# Fitting an antibody to a helical surface of a HEAT repeat protein

The surface this antibody Fv covers is made of helices, where charged side chains lie beside aromatic rings and other nonpolar groups. It belongs to a HEAT repeat domain-containing protein from a Chloroflexota bacterium. None of these binders has been made or tested, so every structure and binding effect is a prediction.

Target: MASSEDKMIDFHISRLKDRQAEVLLRTIEELLKFGAKAERALPALEAVYKSATDPNVKEAAHRAGRTIFFASKNGNEGAV

Starting antibody: VH: EVQLVESGGGLVQPGGSLRLSCAASGYTFTDYYMNWVRQAPGKGLEWVGWIDPEDGETTYAADFKRRFTFSLDTSKSTAYLQMNSLRAEDTAVYYCAKNGNQLRILDPNFGVWGQGTLVTVSS VL: DIQLTQSPSSLSASVGDRVTITCSASQDIEFDLNWYQQKPGKAPKVLIYFANLLQSGVPSRFSGSGSGTDFTLTISSLQPEDFATYYCQQTDSTPYTFGQGTKVEIK

Predicted complex (target, then binder):
């Protein structure tokens, strides 16, 4: 059974498929709040980095993925 | 076992051209960026750039953008570095290196390196 | 471009010594700092990534610390196989850059 937190993370992961830069930036920001708990979002964040044409979205996806990955390796640290 | 093998180095005159190869094995070639790094004799390491084998996207360090070109043959799991208008300061051992883990942009340490191939630019 | 400056450029040490090497970045790179070991005639080998994470298979006598602009590699008890050149590398932004290297020699 997924927790409320797990369901929220999964919702944000699904939103990473949106085409609008504003939506992507907001979704990335929300995932960062979960820190290490958002580890399973990493493949979707990499996909955003690769597909995005907006340099701000590419940068945000890269930094969020890096931050979440680092947190997952160093335990439960909050978002930046 | 993940392996990278560079080849194609040698002696070339200034102004000449040379193509280096990096043959990859032991992993899914298209899942990881391929980096090129060089090291002049007795000197430190210099990043040349990367290529994404999935779609061919490239990024070069500024000094190399005009003279060096990355390419791929995905059917052979091989990356290429084409070097043109070579200068004496391009003399170096050239390495290819793959990003460390399966997360290409998110873990960009260079986890596996080839043995290197020497390029000597001399008249 | 982000410049990395290592200190010292070289050092001499004995087996069993505690060795520290520093790397200073010209701007804030958070934790995006890797450490490599290179022996003569060989390719570099990653020791530490993300400033303090030990690569699988690397002995625990190696450790990394720091964030932002100032980073340290420590070898707690130097072994004969640790005589090599060590490089830091930033991966915060392209172009990825390396420090100039620190040669660790036997005294």

Antibody residues are marked HC (heavy chain) or LC (light chain) and numbered sequentially along each chain. Unmarked residues are the target's. The parent is the best design so far.

## Tryptophan in place of LC Asp92

Q: LC Asp92, in CDR-L3, has no assignable contacts, because the starting antibody cannot be placed reliably on the target. Is the tryptophan variant a stronger binder?

A: Yes, it is predicted to be far stronger, and it becomes the parent. The indole rests against Arg63, and its broad face probably gives the antibody a foothold.

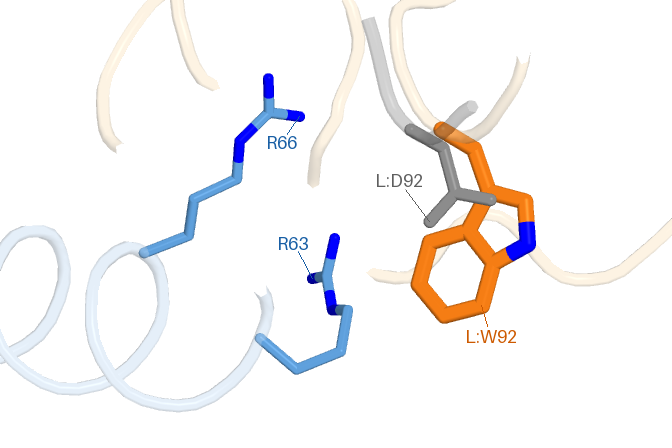
Tryptophan (orange) in place of LC Asp92 (gray), with the target's Arg63 and Arg66 in blue. Only one of the repeated predictions is pictured each time, with dashes for its possible hydrogen bonds; only those that persist from model to model count as bonds in the text.

## Asparagine in place of LC Asp32, valine in place of LC Thr91

Q: LC Asp32 in CDR-L1 forms salt bridges with Arg63 and Arg66, and LC Thr91 in CDR-L3 has a backbone hydrogen bond with Arg66. Is this variant a weaker or stronger partner?

A: Stronger, the prediction suggests, and both mutations carry forward. LC Asn32 hydrogen-bonds to Arg66, and LC Val91 retains the backbone bond. Arg63 also loses a salt bridge with LC Glu30 but gains a backbone hydrogen bond with LC Trp92. Hydrogen bonds may stand in for charge pairing here, though neither mutation can be credited alone.

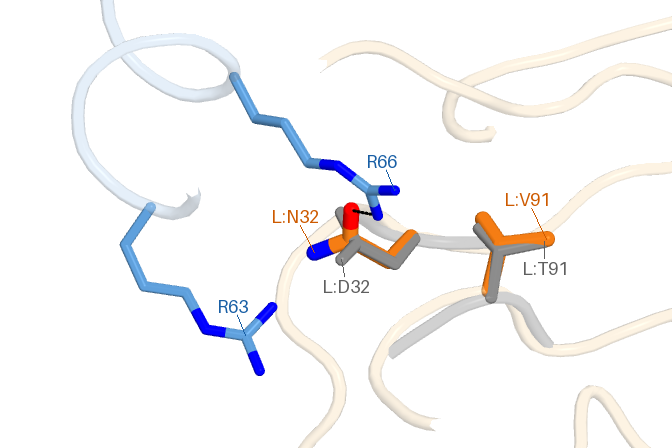
Asparagine in place of LC Asp32 and valine in place of LC Thr91, with Arg63 and Arg66.

## Methionine in place of HC Arg104, tryptophan in place of LC Phe50

Q: HC Arg104 in CDR-H3 touches Glu46 and Tyr49, has a backbone hydrogen bond with Glu46, and sits near the like-charged Lys50. LC Phe50 in CDR-L2 lies against Arg66, Phe69 and Phe70. Would these mutations make binding worse or better?

A: Far worse, as modelled, so the parent stays. The antibody no longer has a reliable placement, leaving no contacts to show which mutation is responsible.

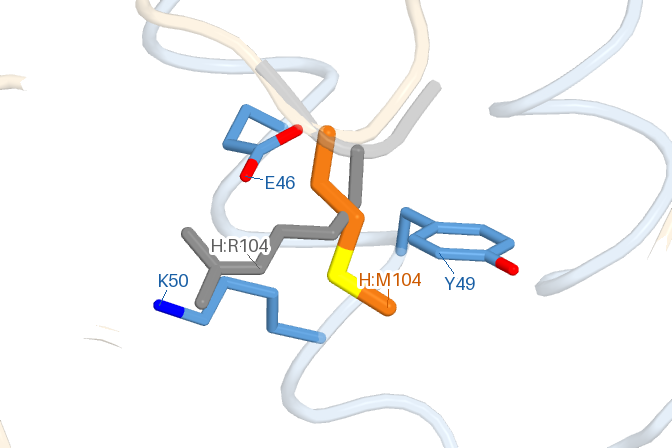
Methionine in place of HC Arg104, with Glu46, Tyr49 and Lys50.

## Glycine in place of LC Phe31, phenylalanine in place of LC Tyr49

Q: LC Phe31 in CDR-L1 covers Arg66, Thr67 and Phe70, while the framework's LC Tyr49 meets Phe69. Keep or toss the pair of mutations?

A: Toss; predicted binding worsens sharply. Neither new residue holds a contact, and LC Asn52 leaves Phe70, although LC Tyr96 gains a hydrogen bond to Arg66. Lost aromatic packing is the likely cost.

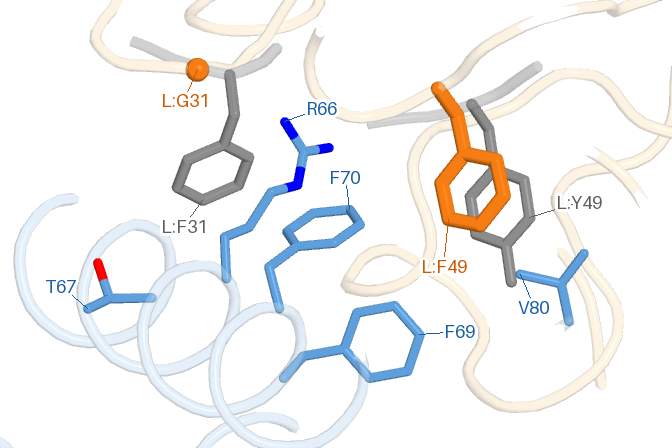
Glycine in place of LC Phe31 and phenylalanine in place of LC Tyr49, with Arg66, Thr67, Phe69 and Phe70.

## Methionine in place of LC Phe50

Q: The ring of LC Phe50 contacts Arg66, Phe69 and Phe70. Is the methionine variant a stronger binder than the parent?

A: No, it is predicted to be about equivalent, and the parent stays. Methionine still reaches both phenylalanines, though not Arg66, while LC Tyr49 leaves Phe69 and LC Asn52 leaves Phe70. A flexible nonpolar chain seems an adequate substitute for the ring.

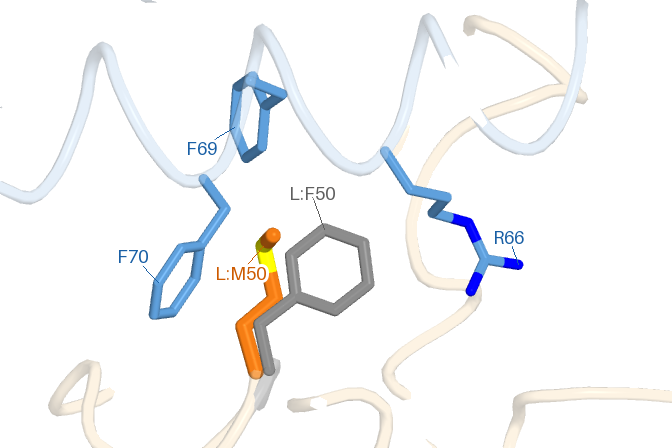
Methionine in place of LC Phe50, with Arg66, Phe69 and Phe70.

## Tryptophan in place of LC Phe50, phenylalanine in place of LC Asn52

Q: In CDR-L2, LC Phe50 spans Arg66, Phe69 and Phe70, and LC Asn52 touches Phe70. Is this variant a weaker or stronger partner?

A: Much weaker in the model, and it is dropped. Both new rings keep those contacts, but CDR-H3 contacts shift, and HC Ile105 and HC Leu106 lose their backbone hydrogen bonds with Arg66. The extra bulk may disturb the fit around that arginine.

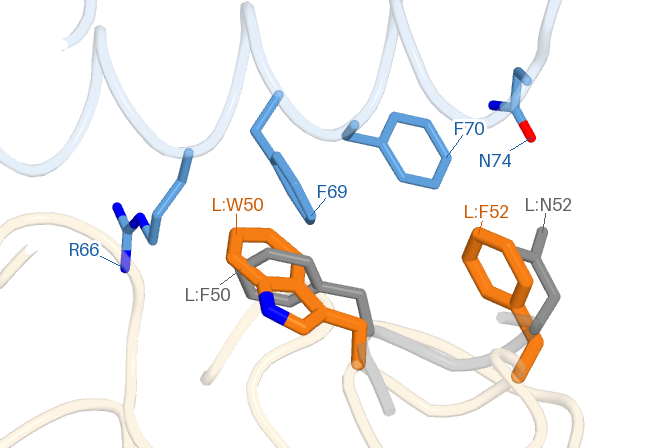
Tryptophan in place of LC Phe50 and phenylalanine in place of LC Asn52, with Arg66, Phe69, Phe70 and Asn74.

## Asparagine in place of LC Phe50

Q: LC Phe50 again starts against Arg66, Phe69 and Phe70. Hypothetically, would asparagine make binding worse or better?

A: Far worse, by prediction, so phenylalanine stays. Asparagine reaches only Phe70, LC Phe31 slips off Arg66 and Thr67, and HC Ile105 loses its bond with Arg66. A short polar side chain probably covers this patch poorly.

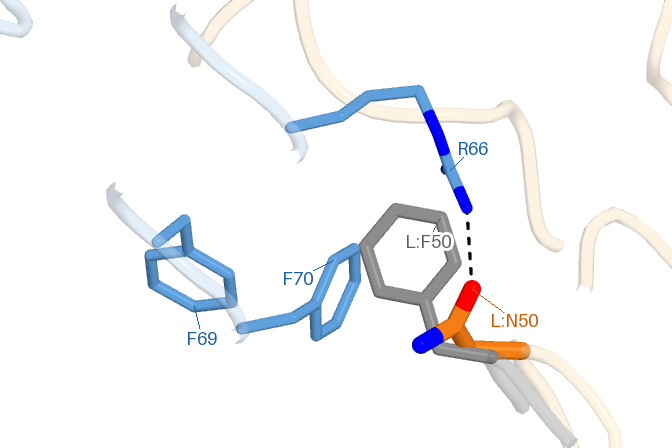
Asparagine in place of LC Phe50, with Arg66, Phe69 and Phe70.

## Leucine in place of LC Phe50, phenylalanine in place of LC Tyr96

Q: LC Phe50 rests on that same patch, and LC Tyr96 in CDR-L3 only grazes Arg66. Keep or toss these mutations?

A: Toss; computed binding worsens. Leucine touches Phe69 and Phe70, and LC Phe96 makes no lasting contact. Since methionine is tolerated with those same partners, the cause may be leucine's branched shape or the missing tyrosine hydroxyl.

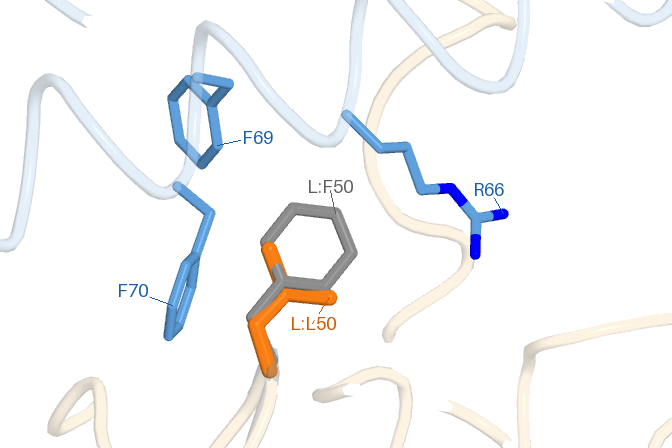
Leucine in place of LC Phe50, with Arg66, Phe69 and Phe70.

## Alanine in place of HC Asn109

Q: HC Asn109 in CDR-H3 makes no consistent target contact. Is the alanine variant a stronger binder?

A: No, predicted binding is about the same, and the parent stays. Alanine is equally uninvolved, suggesting that this side chain matters little.

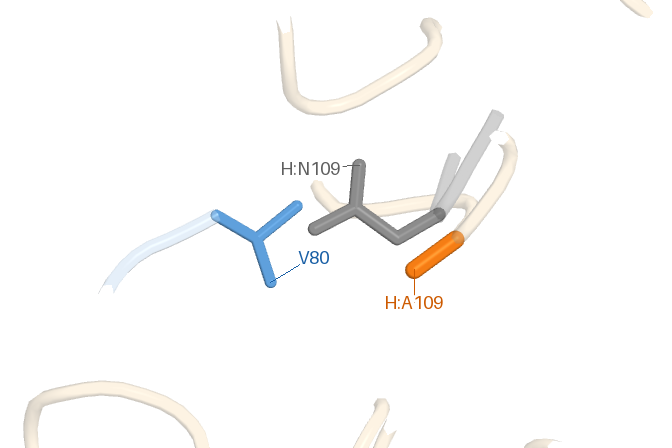
Alanine in place of HC Asn109, with Val80.

## Serine in place of HC Leu103, arginine in place of LC Asn52

Q: HC Leu103 in CDR-H3 leans on Leu42 and Glu46, and LC Asn52 on Phe70. Is this variant a weaker or stronger partner?

A: Weaker, the model suggests, and it is set aside. Serine hydrogen-bonds to Glu46, arginine stays on Phe70, and new salt bridges reach Glu46 and Lys50. These gains may not repay the nonpolar contacts CDR-H3 loses with Leu42, Leu45 and Tyr49.

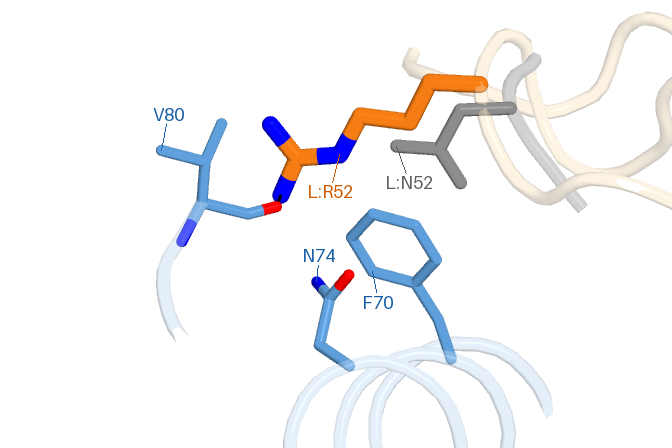
Arginine in place of LC Asn52, with Phe70, Asn74 and Val80.

## Glycine in place of HC Tyr33

Q: HC Tyr33 in CDR-H1 just brushes the target's Tyr49. Would glycine make binding worse or better?

A: Neither, by prediction, so the parent stays. Glycine has no stable contact, and CDR-H3 trades some contacts for others. The ring appears dispensable.

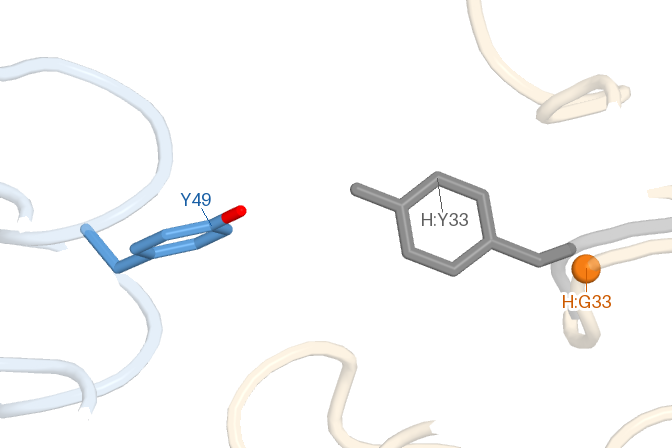
Glycine in place of HC Tyr33, with the target's Tyr49.

## Proline in place of LC Asn32

Q: LC Asn32 hydrogen-bonds to Arg66. Proline here: keep or toss?

A: Toss; modelled binding worsens. Proline only skims Arg66, and HC Leu106 loses its backbone bond with that arginine, though HC Asp107 gains a salt bridge to it. The missing amide or proline's rigid backbone could be responsible.

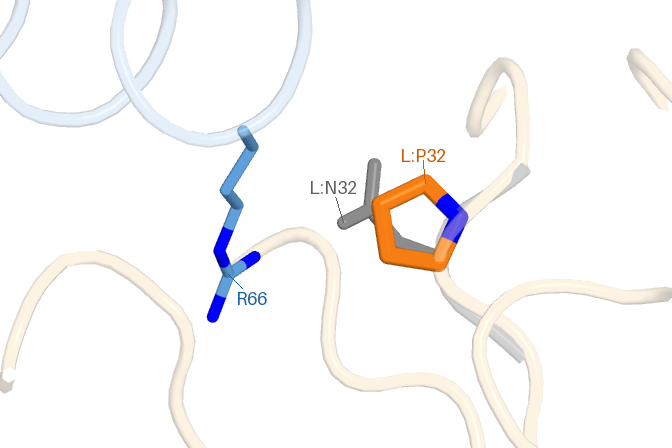
Proline in place of LC Asn32, with Arg66.

## Serine in place of HC Asn101

Q: HC Asn101 in CDR-H3 has no regular partner on the target. Is the serine variant a stronger binder?

A: Yes, it is predicted to be stronger, and it becomes the parent. Serine itself hardly reaches Phe69, but HC Glu57 gains a salt bridge with Lys50, and HC Leu103 moves from Glu46 to Pro43. HC Arg104 exchanges its backbone bond with Glu46 for a salt bridge and leaves Tyr49. The benefit is probably indirect, with the smaller residue letting the loop resettle.

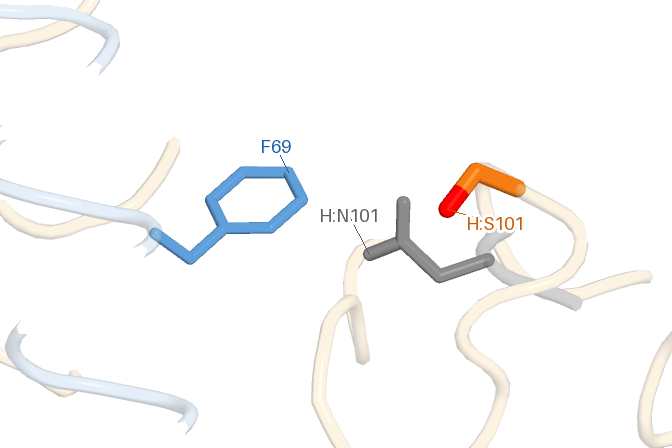
Serine in place of HC Asn101, with Phe69.

## Aspartate in place of HC Leu106, tyrosine in place of LC Phe31

Q: HC Leu106 in CDR-H3 nestles among Leu42, Glu46, His62 and Gly65, and LC Phe31 covers Arg66, Thr67 and Phe70. Is this variant a weaker or stronger partner?

A: Far weaker, as computed, and it is dropped. Aspartate leaves leucine's site for Phe69 and a backbone bond with Arg66, while tyrosine retains only Phe70. A carboxylate probably suits a snug site beside Glu46 poorly, but either mutation may contribute.

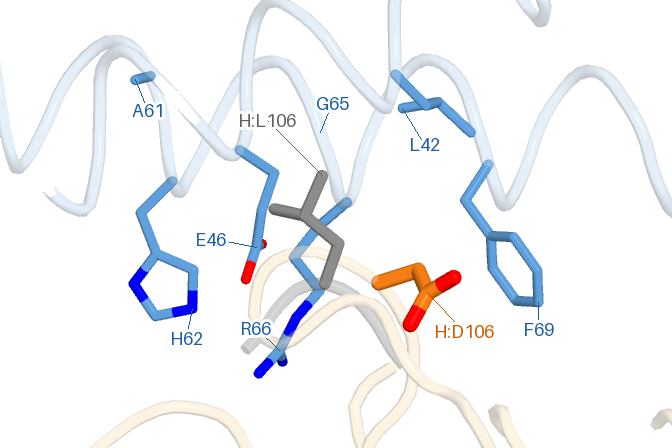
Aspartate in place of HC Leu106, with Leu42, Glu46, His62, Gly65, Arg66 and Phe69.

## Phenylalanine in place of HC Asp55

Q: HC Asp55 in CDR-H2 forms a salt bridge with Lys50. Would phenylalanine make binding worse or better?

A: Worse, by prediction, so aspartate stays. The ring lies against Lys50 but cannot pair with its charge, which likely explains the loss.

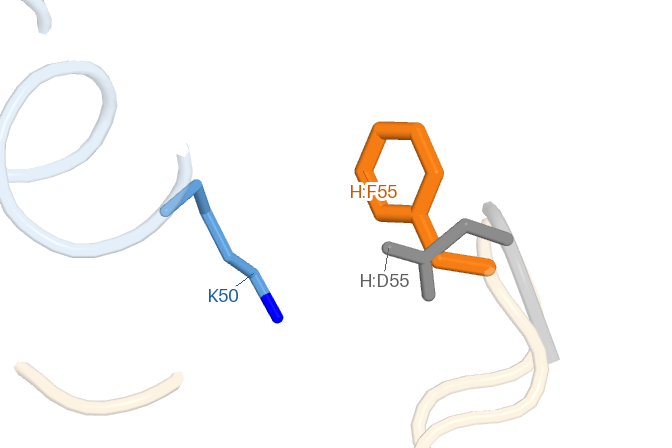
Phenylalanine in place of HC Asp55, with Lys50.

## Alanine in place of HC Gly111, valine in place of LC Ala51

Q: Neither HC Gly111 in CDR-H3 nor LC Ala51 in CDR-L2 consistently touches the target. Keep or toss these mutations?

A: Either; predicted binding is essentially unaffected, and the parent stays. LC Tyr49 picks up Phe69, but both new side chains remain off the target, apparently with room for their added size.

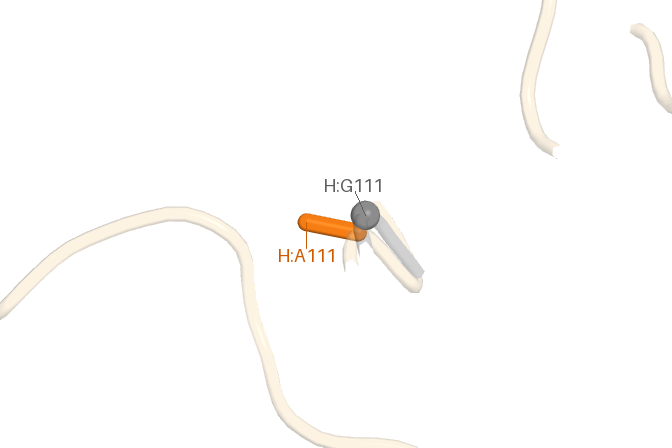
Alanine in place of HC Gly111, with no target residue near enough to draw.

## The resulting design and what this target wants

The best design has serine in place of HC Asn101, asparagine in place of LC Asp32, valine in place of LC Thr91 and tryptophan in place of LC Asp92. It is predicted to bind far better than the starting antibody, with a confidently modelled interface.

Final antibody: VH: EVQLVESGGGLVQPGGSLRLSCAASGYTFTDYYMNWVRQAPGKGLEWVGWIDPEDGETTYAADFKRRFTFSLDTSKSTAYLQMNSLRAEDTAVYYCAKNGSQLRILDPNFGVWGQGTLVTVSS VL: DIQLTQSPSSLSASVGDRVTITCSASQDIEFNLNWYQQKPGKAPKVLIYFANLLQSGVPSRFSGSGSGTDFTLTISSLQPEDFATYYCQQVWSTPYTFGQGTKVEIK

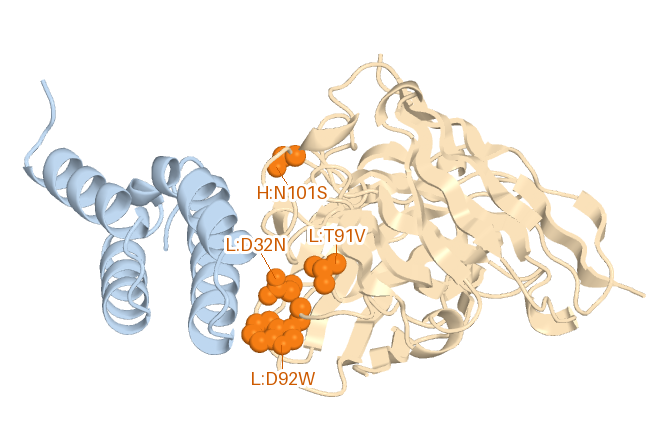
The final complex, with the target pale blue, the antibody pale orange and side chains that differ from the start as orange spheres.

The predictions favor tryptophan at LC 92 against Arg63, and hydrogen bonds around Arg66, supplied by LC Asn32, LC Tyr96 and backbone bonds involving LC Val91 and HC Ile105. They favor nonpolar cover for the patch around Phe69 and Phe70, with phenylalanine at LC 31 and phenylalanine or methionine at LC 50.

On the heavy chain, they favor a small serine at HC 101, and nonpolar HC Leu103, HC Ile105 and HC Leu106 over the region around Leu42 and His62. HC Arg104 pairs with Glu46, while the acidic HC Asp52, HC Asp55 and HC Glu57 surround Lys50.

They argue against asparagine at LC 50, proline at LC 32 and trading the charge at HC 55 for a ring. Less certainly, since these mutations come in pairs, they disfavor bulkier rings in CDR-L2, replacing LC Phe31 or HC Arg104, and making the CDR-H3 leucines polar.